Fitting an antibody Fv to a thermonuclease family protein

The surface that this binder covers is a patch of strands and loops on a thermonuclease family protein from Alphaproteobacteria. It is rich in arginine, with some acidic side chains and a few nonpolar ones. Everything said here about structures and binding outcomes comes from computation, not measurement.

Target sequence: MASPAAAFELCSSSKRHTCVVDGDTVWIQGEKIRLADIDTPETEARCERERVGAAAAADRLAELLGPGAFEIKRGDPLDGRLVDRHGRTLAVIEIDGVSVGAMLVEEGLARQWTGRRQSWCD

Starting Fv: VH: QVQLQQSGPRLVRPSQTLSLTCAISGDSITNTDALWSWIRQSPSRGLEWLGRTYYNGRWYNDYAVSVKSRITVNPDTSRNQFTLQLNSVTPEDTALYYCARVDTSGDIIYFAYWGQGTLVTVSS VL: QSALTQPASVSGSPGQSITISCTGTSSNIGGYDEISWYQQHPDKAPKVLLYDVSKRASGVSSRFSGSKSGNTASLTISGLQAEDQADYHCSSVAGNTEVVFGGGTKLTVL

Co-folded model of the target and the binder:
Amino acid sequence: MASPAAAFELCSSSKRHTCVVDGDTVWIQGEKIRLADIDTPETEARCERERVGAAAAADRLAELLGPGAFEIKRGDPLDGRLVDRHGRTLAVIEIDGVSVGAMLVEEGLARQWTGRRQSWCD
Amino acid sequence: QVQLQQSGPRLVRPSQTLSLTCAISGDSITNTDALWSWIRQSPSRGLEWLGRTYYNGRWYNDYAVSVKSRITVNPDTSRNQFTLQLNSVTPEDTALYYCARVDTSGDIIYFAYWGQGTLVTVSS
Amino acid sequence: QSALTQPASVSGSPGQSITISCTGTSSNIGGYDEISWYQQHPDKAPKVLLYDVSKRASGVSSRFSGSKSGNTASLTISGLQAEDQADYHCSSVAGNTEVVFGGGTKLTVL
Repeated sequence: MASPAAAFELCSSSKRHTCVVDGDTVWIQGEKIRLADIDTPETEARCERERVGAAAAADRLAELLGPGAFEIKRGDPLDGRLVDRHGRTLAVIEIDGVSVGAMLVEEGLARQWTGRRQSWCD
Repeated sequence: QVQLQQSGPRLVRPSQTLSLTCAISGDSITNTDALWSWIRQSPSRGLEWLGRTYYNGRWYNDYAVSVKSRITVNPDTSRNQFTLQLNSVTPEDTALYYCARVDTSGDIIYFAYWGQGTLVTVSS
Repeated sequence: QSALTQPASVSGSPGQSITISCTGTSSNIGGYDEISWYQQHPDKAPKVLLYDVSKRASGVSSRFSGSKSGNTASLTISGLQAEDQADYHCSSVAGNTEVVFGGGTKLTVL
């Protein structure tokens, strides 16, 4: 039985080079990247539904990126800006031309980004 | 513990360049989860965000539209500090200048750490 | 001229509640939830009270609460105390990278 390709780890205080922060935020080779096309639940959750959703989204993102067969398309697809207000690189990450963000939305782990954060605790 | 210590001249002549330095202890200026900012305060304008520098794989700057043609904020990684330069000053630039740090690790933006402030007077 | 409009001053008596408004536009308060409030005592740097509209910073009393409706954010201080006498500033993200502040409100406790 072949071992699965190594997955991205979740970030820790000592590992901030290549790791997943949450379902829409990842470090890749020392660059902090925000997936520009989606929003996911936050790990500092306001309710239990958000907390469980945050863990699921983060784990799934790490799983999708683990094989390393992805392409980083830097820039917000809507307006071309390169960084967000938090200083993160805006990008869409694709596997075989399909957005990883779109995959998370299809699986119910993310929502399409609308320009502002929306509650996960309604 | 993060601390910000400001230095620089308190009197600048009109048309000259205002230069201030903010030294950082308890954090690295290359911390990708930090935005290194300058804010000023005057009786007529209140608090006014001027701009920032930050590192994420490369260095970035963002400046307020009101000063964008005159401002530069530069990191100095060897001294773990950042500077404000404001060119072509007028008496309207007289203000109490603060450096400040934003921690972005929690997807939040507010100025949690402030320098002690430097009152800069622009006068002949 | 400040991008966000606050009353220049407000006053209240110990034990009362007061509200300070901060009005902007759809390009800042109306369009973003990164809205913060700062308390500033004389000769001190500002200290954050609230962020993200209504979340209290560590160690901030539950007497401080925040809300937003449309283009206006509000800071409410309940159970007013003498130590609350200070200047209060609001801030908002504006567009992608800018941060804007209100003109400040002087609170007097009578």

Binder residues carry the prefix VH or VL, while target residues have none. Numbering is sequential along each chain and follows no antibody scheme. At the start, the Fv meets the target's strand residues W27, K32 and T89, the loop residue R16, and a loop stretch from R81 to R88. Each variant is made from, and compared with, the best design so far, called the template.

1. VH N56, in CDR-H2, hydrogen-bonds to T89 and to the backbones of K32 and G87. Does VH N56K affect binding? Prediction: It seems to, as binding weakens greatly. The variant has no reliable pose, so its contacts cannot be read. A long, positive lysine probably cannot reproduce the bonds of a short amide.

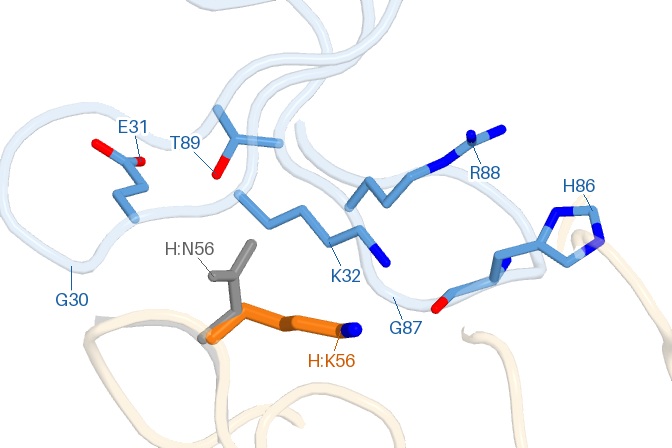
VH N56K is overlaid on the template's pose, with the old side chain gray, the new one orange, and target residues including K32, G87 and T89 blue. Here and below, any dashes link polar atoms that lie close in one sampled model; some don't hold up in repeat predictions, and the text doesn't count them.

2. VH I108, in CDR-H3, only grazes H86. What impact does VH I108N have on binding strength? Prediction: Binding strength increases, and this variant becomes the template. Asparagine also just grazes H86, but VL E34 gains a hydrogen bond to that histidine, while VH I109 stops packing against R85. The benefit may come indirectly, through the way neighboring residues settle.

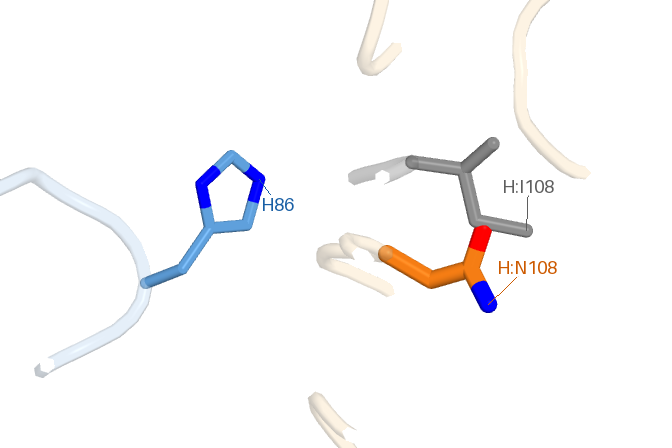
VH I108N is shown beside target H86.

3. VH G106, in CDR-H3, has no lasting contact with the target. Is VH G106N likely to strengthen binding? Prediction: No, it is probably neutral, and the template stays. Asparagine finds no steady partner either, which suggests that there is room for a side chain here but little for it to do.

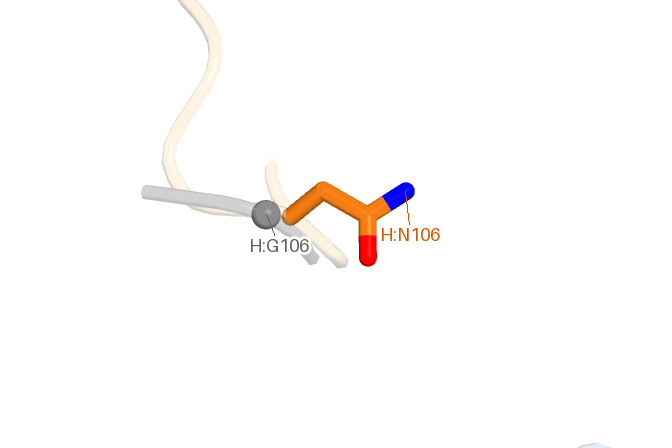
VH G106N is shown with no target residue near enough to draw.

4. VH R58, in CDR-H2, brushes L82. What is the likely effect of VH R58Q? Prediction: Likely no real change, so the swap is not kept. Glutamine brushes L82 too, and VH D107 gains a salt bridge with K32. The arginine's positive charge appears dispensable at this marginal contact.

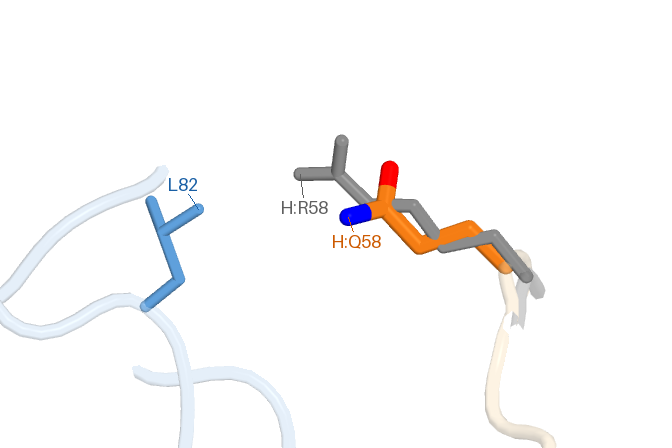
VH R58Q is shown beside target L82.

5. VH N56 bonds to T89 and the main chain at K32 and G87. True or false: VH N56Y makes the Fv a weaker binder. Prediction: True, it becomes far weaker. No dependable binding pose emerges. Although tyrosine can form hydrogen bonds, its bulky ring presumably holds the hydroxyl too far out to replace the amide.

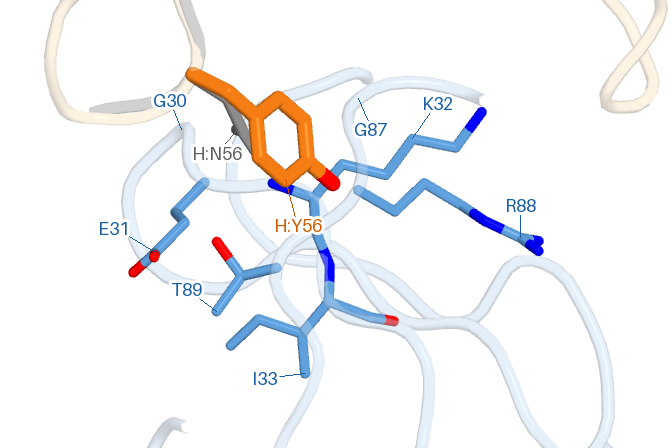
VH N56Y is overlaid on the template's pose near target K32, I33, G87 and T89.

6. VH Y54, in CDR-H2, rests against G87. Would one expect the VH Y54H variant to bind less well than the template? Prediction: No, comparable binding is expected, and the template stays. The pose shifts, with histidine packing against V83 and G87 and hydrogen-bonding to the G87 backbone. VH R52 bonds to the D84 backbone and VH N56 meets E31. These gains may be offset because VH D33 loses its salt bridge with K32 and VH R58 approaches the similarly charged R74.

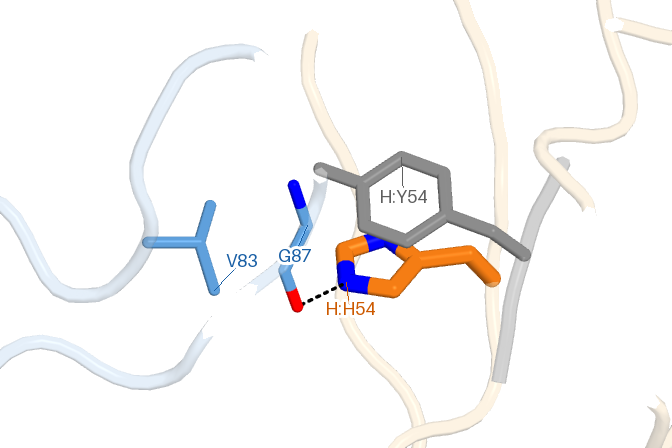
VH Y54H is shown with target V83 and G87.

7. VH L35, in CDR-H1, lightly touches R85 and H86. Does VH L35Q affect binding? Prediction: It seems to, as binding improves, making this the new template. Glutamine lightly touches R85, H86 and G87. VH I109 regains its packing against R85, while VH R52 loses its hydrogen bond to that residue's backbone. An amide may suit this loop's polar main chain better than leucine does.

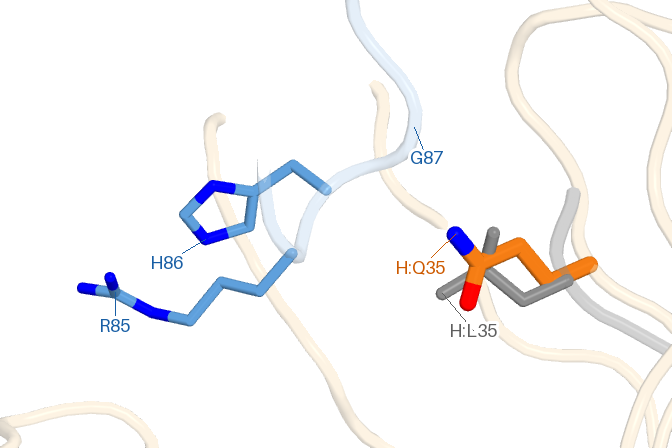
VH L35Q is shown with target R85, H86 and G87.

8. VH R52, in CDR-H2, now only skims R85. What impact does VH R52W have? Prediction: Binding strength decreases, so arginine stays. Tryptophan makes no persistent target contact, and VH D33 no longer packs against W27. The large ring may disturb the neighboring binder loops while adding nothing in return.

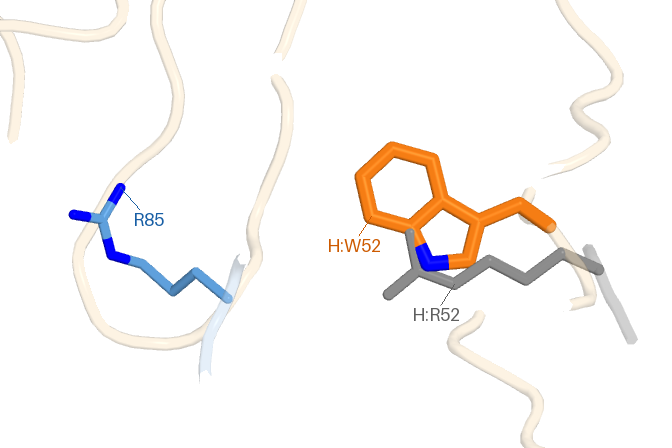
VH R52W is shown near target R85.

9. VH I109, in CDR-H3, lies against R85 and H86. Is VH I109E likely to strengthen binding? Prediction: No, it probably weakens it greatly. Glutamate keeps both contacts and hydrogen-bonds to H86, and the backbones of VL G95 and VL N96 bond to R85. However, R85 loses its packing with VL Y32 and VL E34 and its salt bridge to the latter, and it now lies near the positive VH R52. The added acid seems to disrupt an arrangement that already suits this arginine.

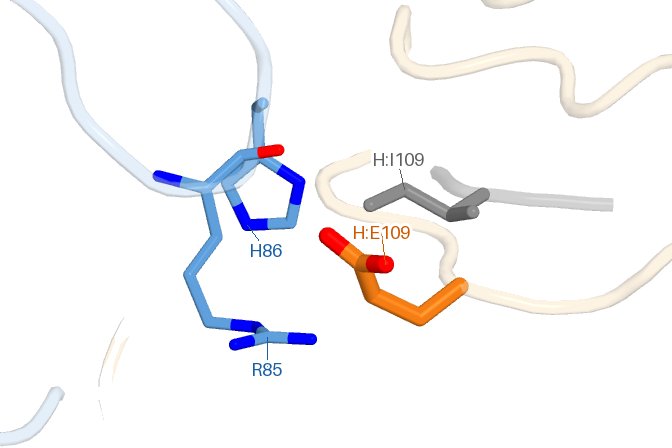
VH I109E is shown with target R85 and H86.

10. Neither VH G57 in CDR-H2 nor VH G106 in CDR-H3 steadily contacts the target. What is the likely effect of VH G57V together with VH G106N? Prediction: Likely a large gain in binding, and both swaps enter the template. Valine packs against E31, and asparagine grazes E44. VH T104 gains a hydrogen bond to the H86 backbone, while VH I109 and VL E34 lose packing against R85. Since VH G106N is neutral in variant 3, the valine's new contact is the likelier cause, but valine is not tried alone and the two may cooperate.

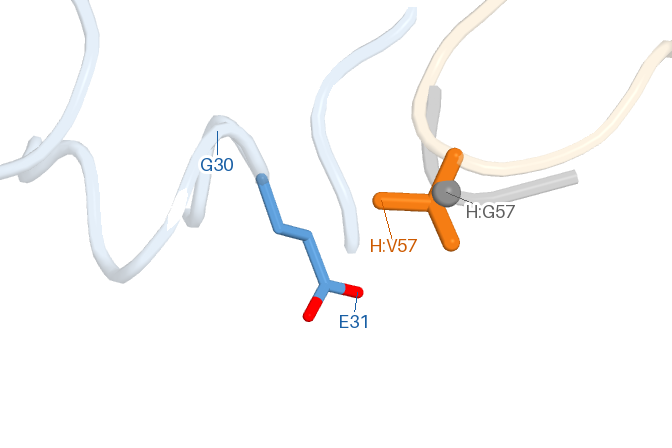
VH G57V is shown with target G30 and E31.

11. VH S105, in CDR-H3, makes glancing contact with K32. True or false: VH S105E makes the Fv a weaker binder. Prediction: False; binding barely shifts, and the template stays. Glutamate forms a salt bridge with R16 and VH I109 packs against R85 again, but VH D33 loses its packing with W27. The new ion pair may only just repay that loss and the cost of shedding water.

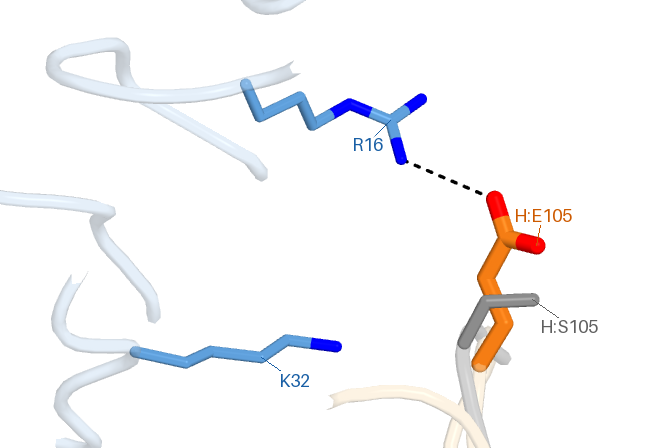
VH S105E is shown with target R16 and K32.

12. VH Y60, in CDR-H2, leans on V83. Would one expect the VH Y60H variant to bind less well than the template? Prediction: Yes, weaker binding is expected, so tyrosine stays. Histidine still meets V83, so the contacts do not explain the loss. Its smaller, more polar ring may cover the valine less well.

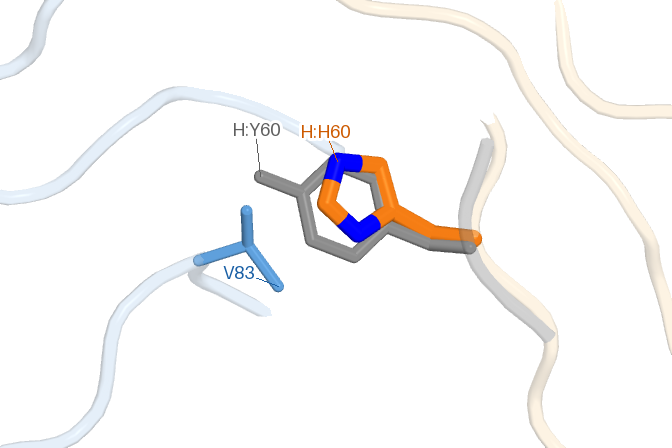
VH Y60H is shown beside target V83.

13. VH N56 now packs against K32 as well as bonding to T89 and the K32 and G87 backbones. Does VH N56D affect binding? Prediction: It seems to, as binding weakens sharply. The Fv can no longer be placed with confidence. Aspartate is nearly the same size as asparagine, so bulk is an unlikely explanation. Its charge and the loss of the amide's hydrogen-bond donor are more plausible causes.

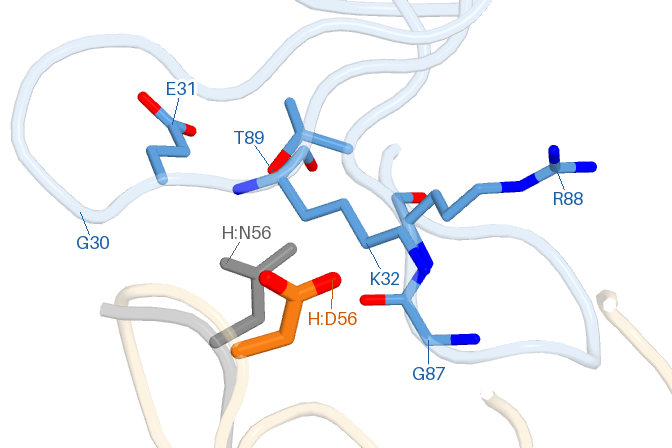
VH N56D is overlaid on the template's pose near target K32, G87 and T89.

14. In CDR-H1, VH N31 brushes R16, and VH Q35 now hydrogen-bonds to the R85 backbone. What impact do VH N31L and VH Q35Y have together? Prediction: Binding strength falls steeply, and neither swap is kept. Leucine packs against K15, and VH D33 against K32. Tyrosine lies on H86 and bonds to the backbones of R85, H86 and G87. Yet VH T104 loses both its bond and its packing with H86, and VL V93 loses packing with R85. Tyrosine may displace useful contacts, though the effects of the two swaps cannot be separated.

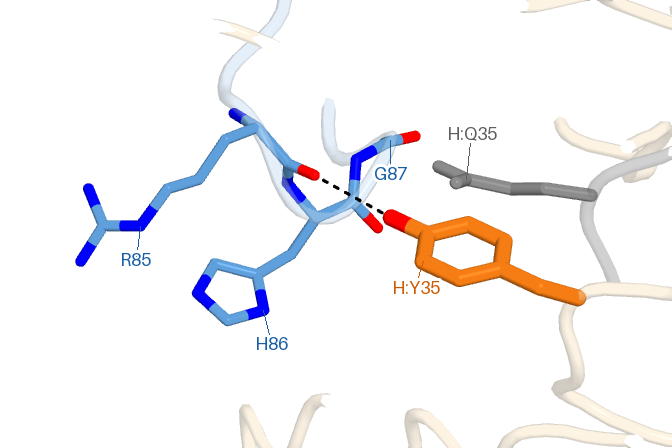
VH Q35Y is shown with target R85, H86 and G87.

15. VL N96, in CDR-L3, sits against R81. Is VL N96D likely to strengthen binding? Prediction: No, it is probably neutral, and the template stays. Aspartate keeps the packing and adds a salt bridge with R81, but it also lies close to the negative D79. Attraction and repulsion may roughly cancel.

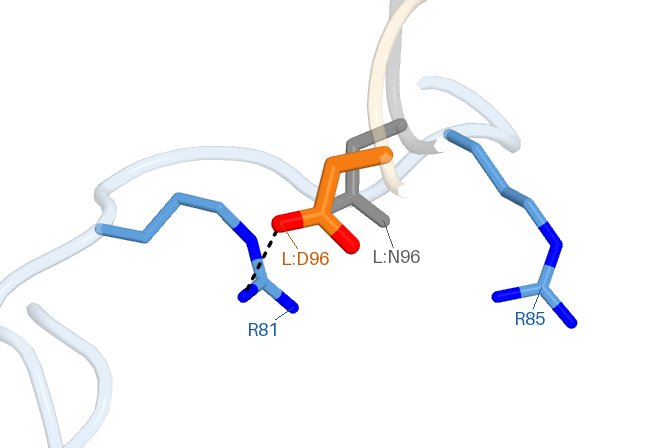
VL N96D is shown with target R81 and R85.

16. VH N56 retains its packing against K32 and its bonds to T89 and the K32 and G87 backbones. What is the likely effect of VH N56E? Prediction: Likely a large loss in binding, so asparagine stays. No trustworthy pose is found. Glutamate shares aspartate's charge and lack of a donor and is also longer, so it probably fails to make the same bonds as the amide.

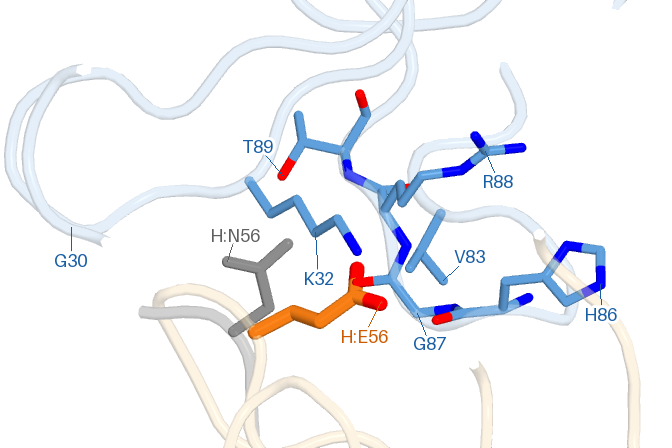
VH N56E is overlaid on the template's pose near target K32, H86, G87 and T89.

17. VH S105 still just reaches K32. True or false: VH S105F makes the Fv a weaker binder. Prediction: False; binding hardly moves, and the swap is not kept. Phenylalanine packs against R16, but VH T104 loses its bond to the H86 backbone and VH D107 nears the similarly charged D22. As with glutamate here, reaching R16 seems to trade one contact for another.

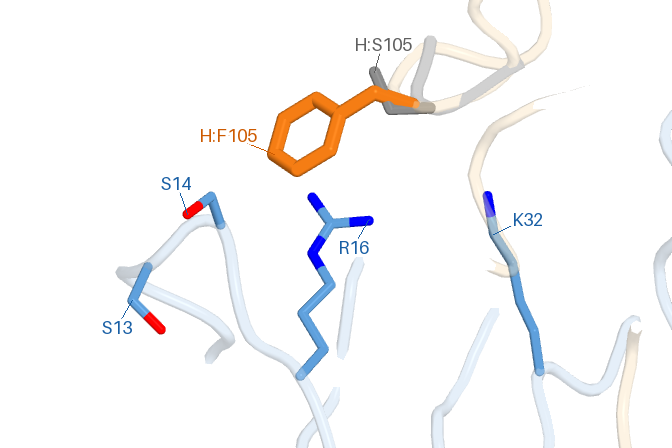
VH S105F is shown with target S13, S14, R16 and K32.

The best design overall is variant 10, which carries VH L35Q, VH G57V, VH G106N and VH I108N. It is predicted to bind far better than the starting Fv, and its interface is modelled with confidence.

Final Fv: VH: QVQLQQSGPRLVRPSQTLSLTCAISGDSITNTDAQWSWIRQSPSRGLEWLGRTYYNVRWYNDYAVSVKSRITVNPDTSRNQFTLQLNSVTPEDTALYYCARVDTSNDNIYFAYWGQGTLVTVSS VL: QSALTQPASVSGSPGQSITISCTGTSSNIGGYDEISWYQQHPDKAPKVLLYDVSKRASGVSSRFSGSKSGNTASLTISGLQAEDQADYHCSSVAGNTEVVFGGGTKLTVL

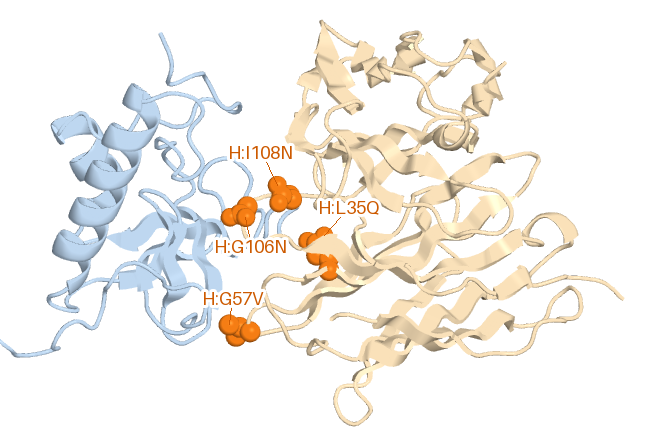
The whole final complex is shown with the target pale blue, the binder pale orange, and side chains that differ from the start as orange spheres.

The predictions favor, above all, a short neutral amide at VH 56, linking T89 with the K32 and G87 backbones. Lysine, tyrosine, aspartate and glutamate all fare far worse there. Nearby, they favor tyrosine over histidine at VH 60, against V83, and valine at VH 57, against E31, at least when paired with asparagine at VH 106.

Around R85 and H86, they favor nonpolar isoleucine over glutamate at VH 109, but amides over the original nonpolar residues at VH 35 and VH 108. In the final model, VL Y32, VL E34 and VL V93 hold R85, while VH T104 and VH D107 hold H86. Acidic side chains meet the target's positive charges, with VH D33 pairing with R16 and K32, VL E34 with R85, and VH D107 with R88.

The swaps tried at VH 54, VH 58, VH 105 and VL 96 are tolerated without predicted gain. The predictions argue against tryptophan at VH 52, against combining leucine at VH 31 with tyrosine at VH 35, and more generally against adding contacts that seem to dismantle the existing hold on R85 and H86.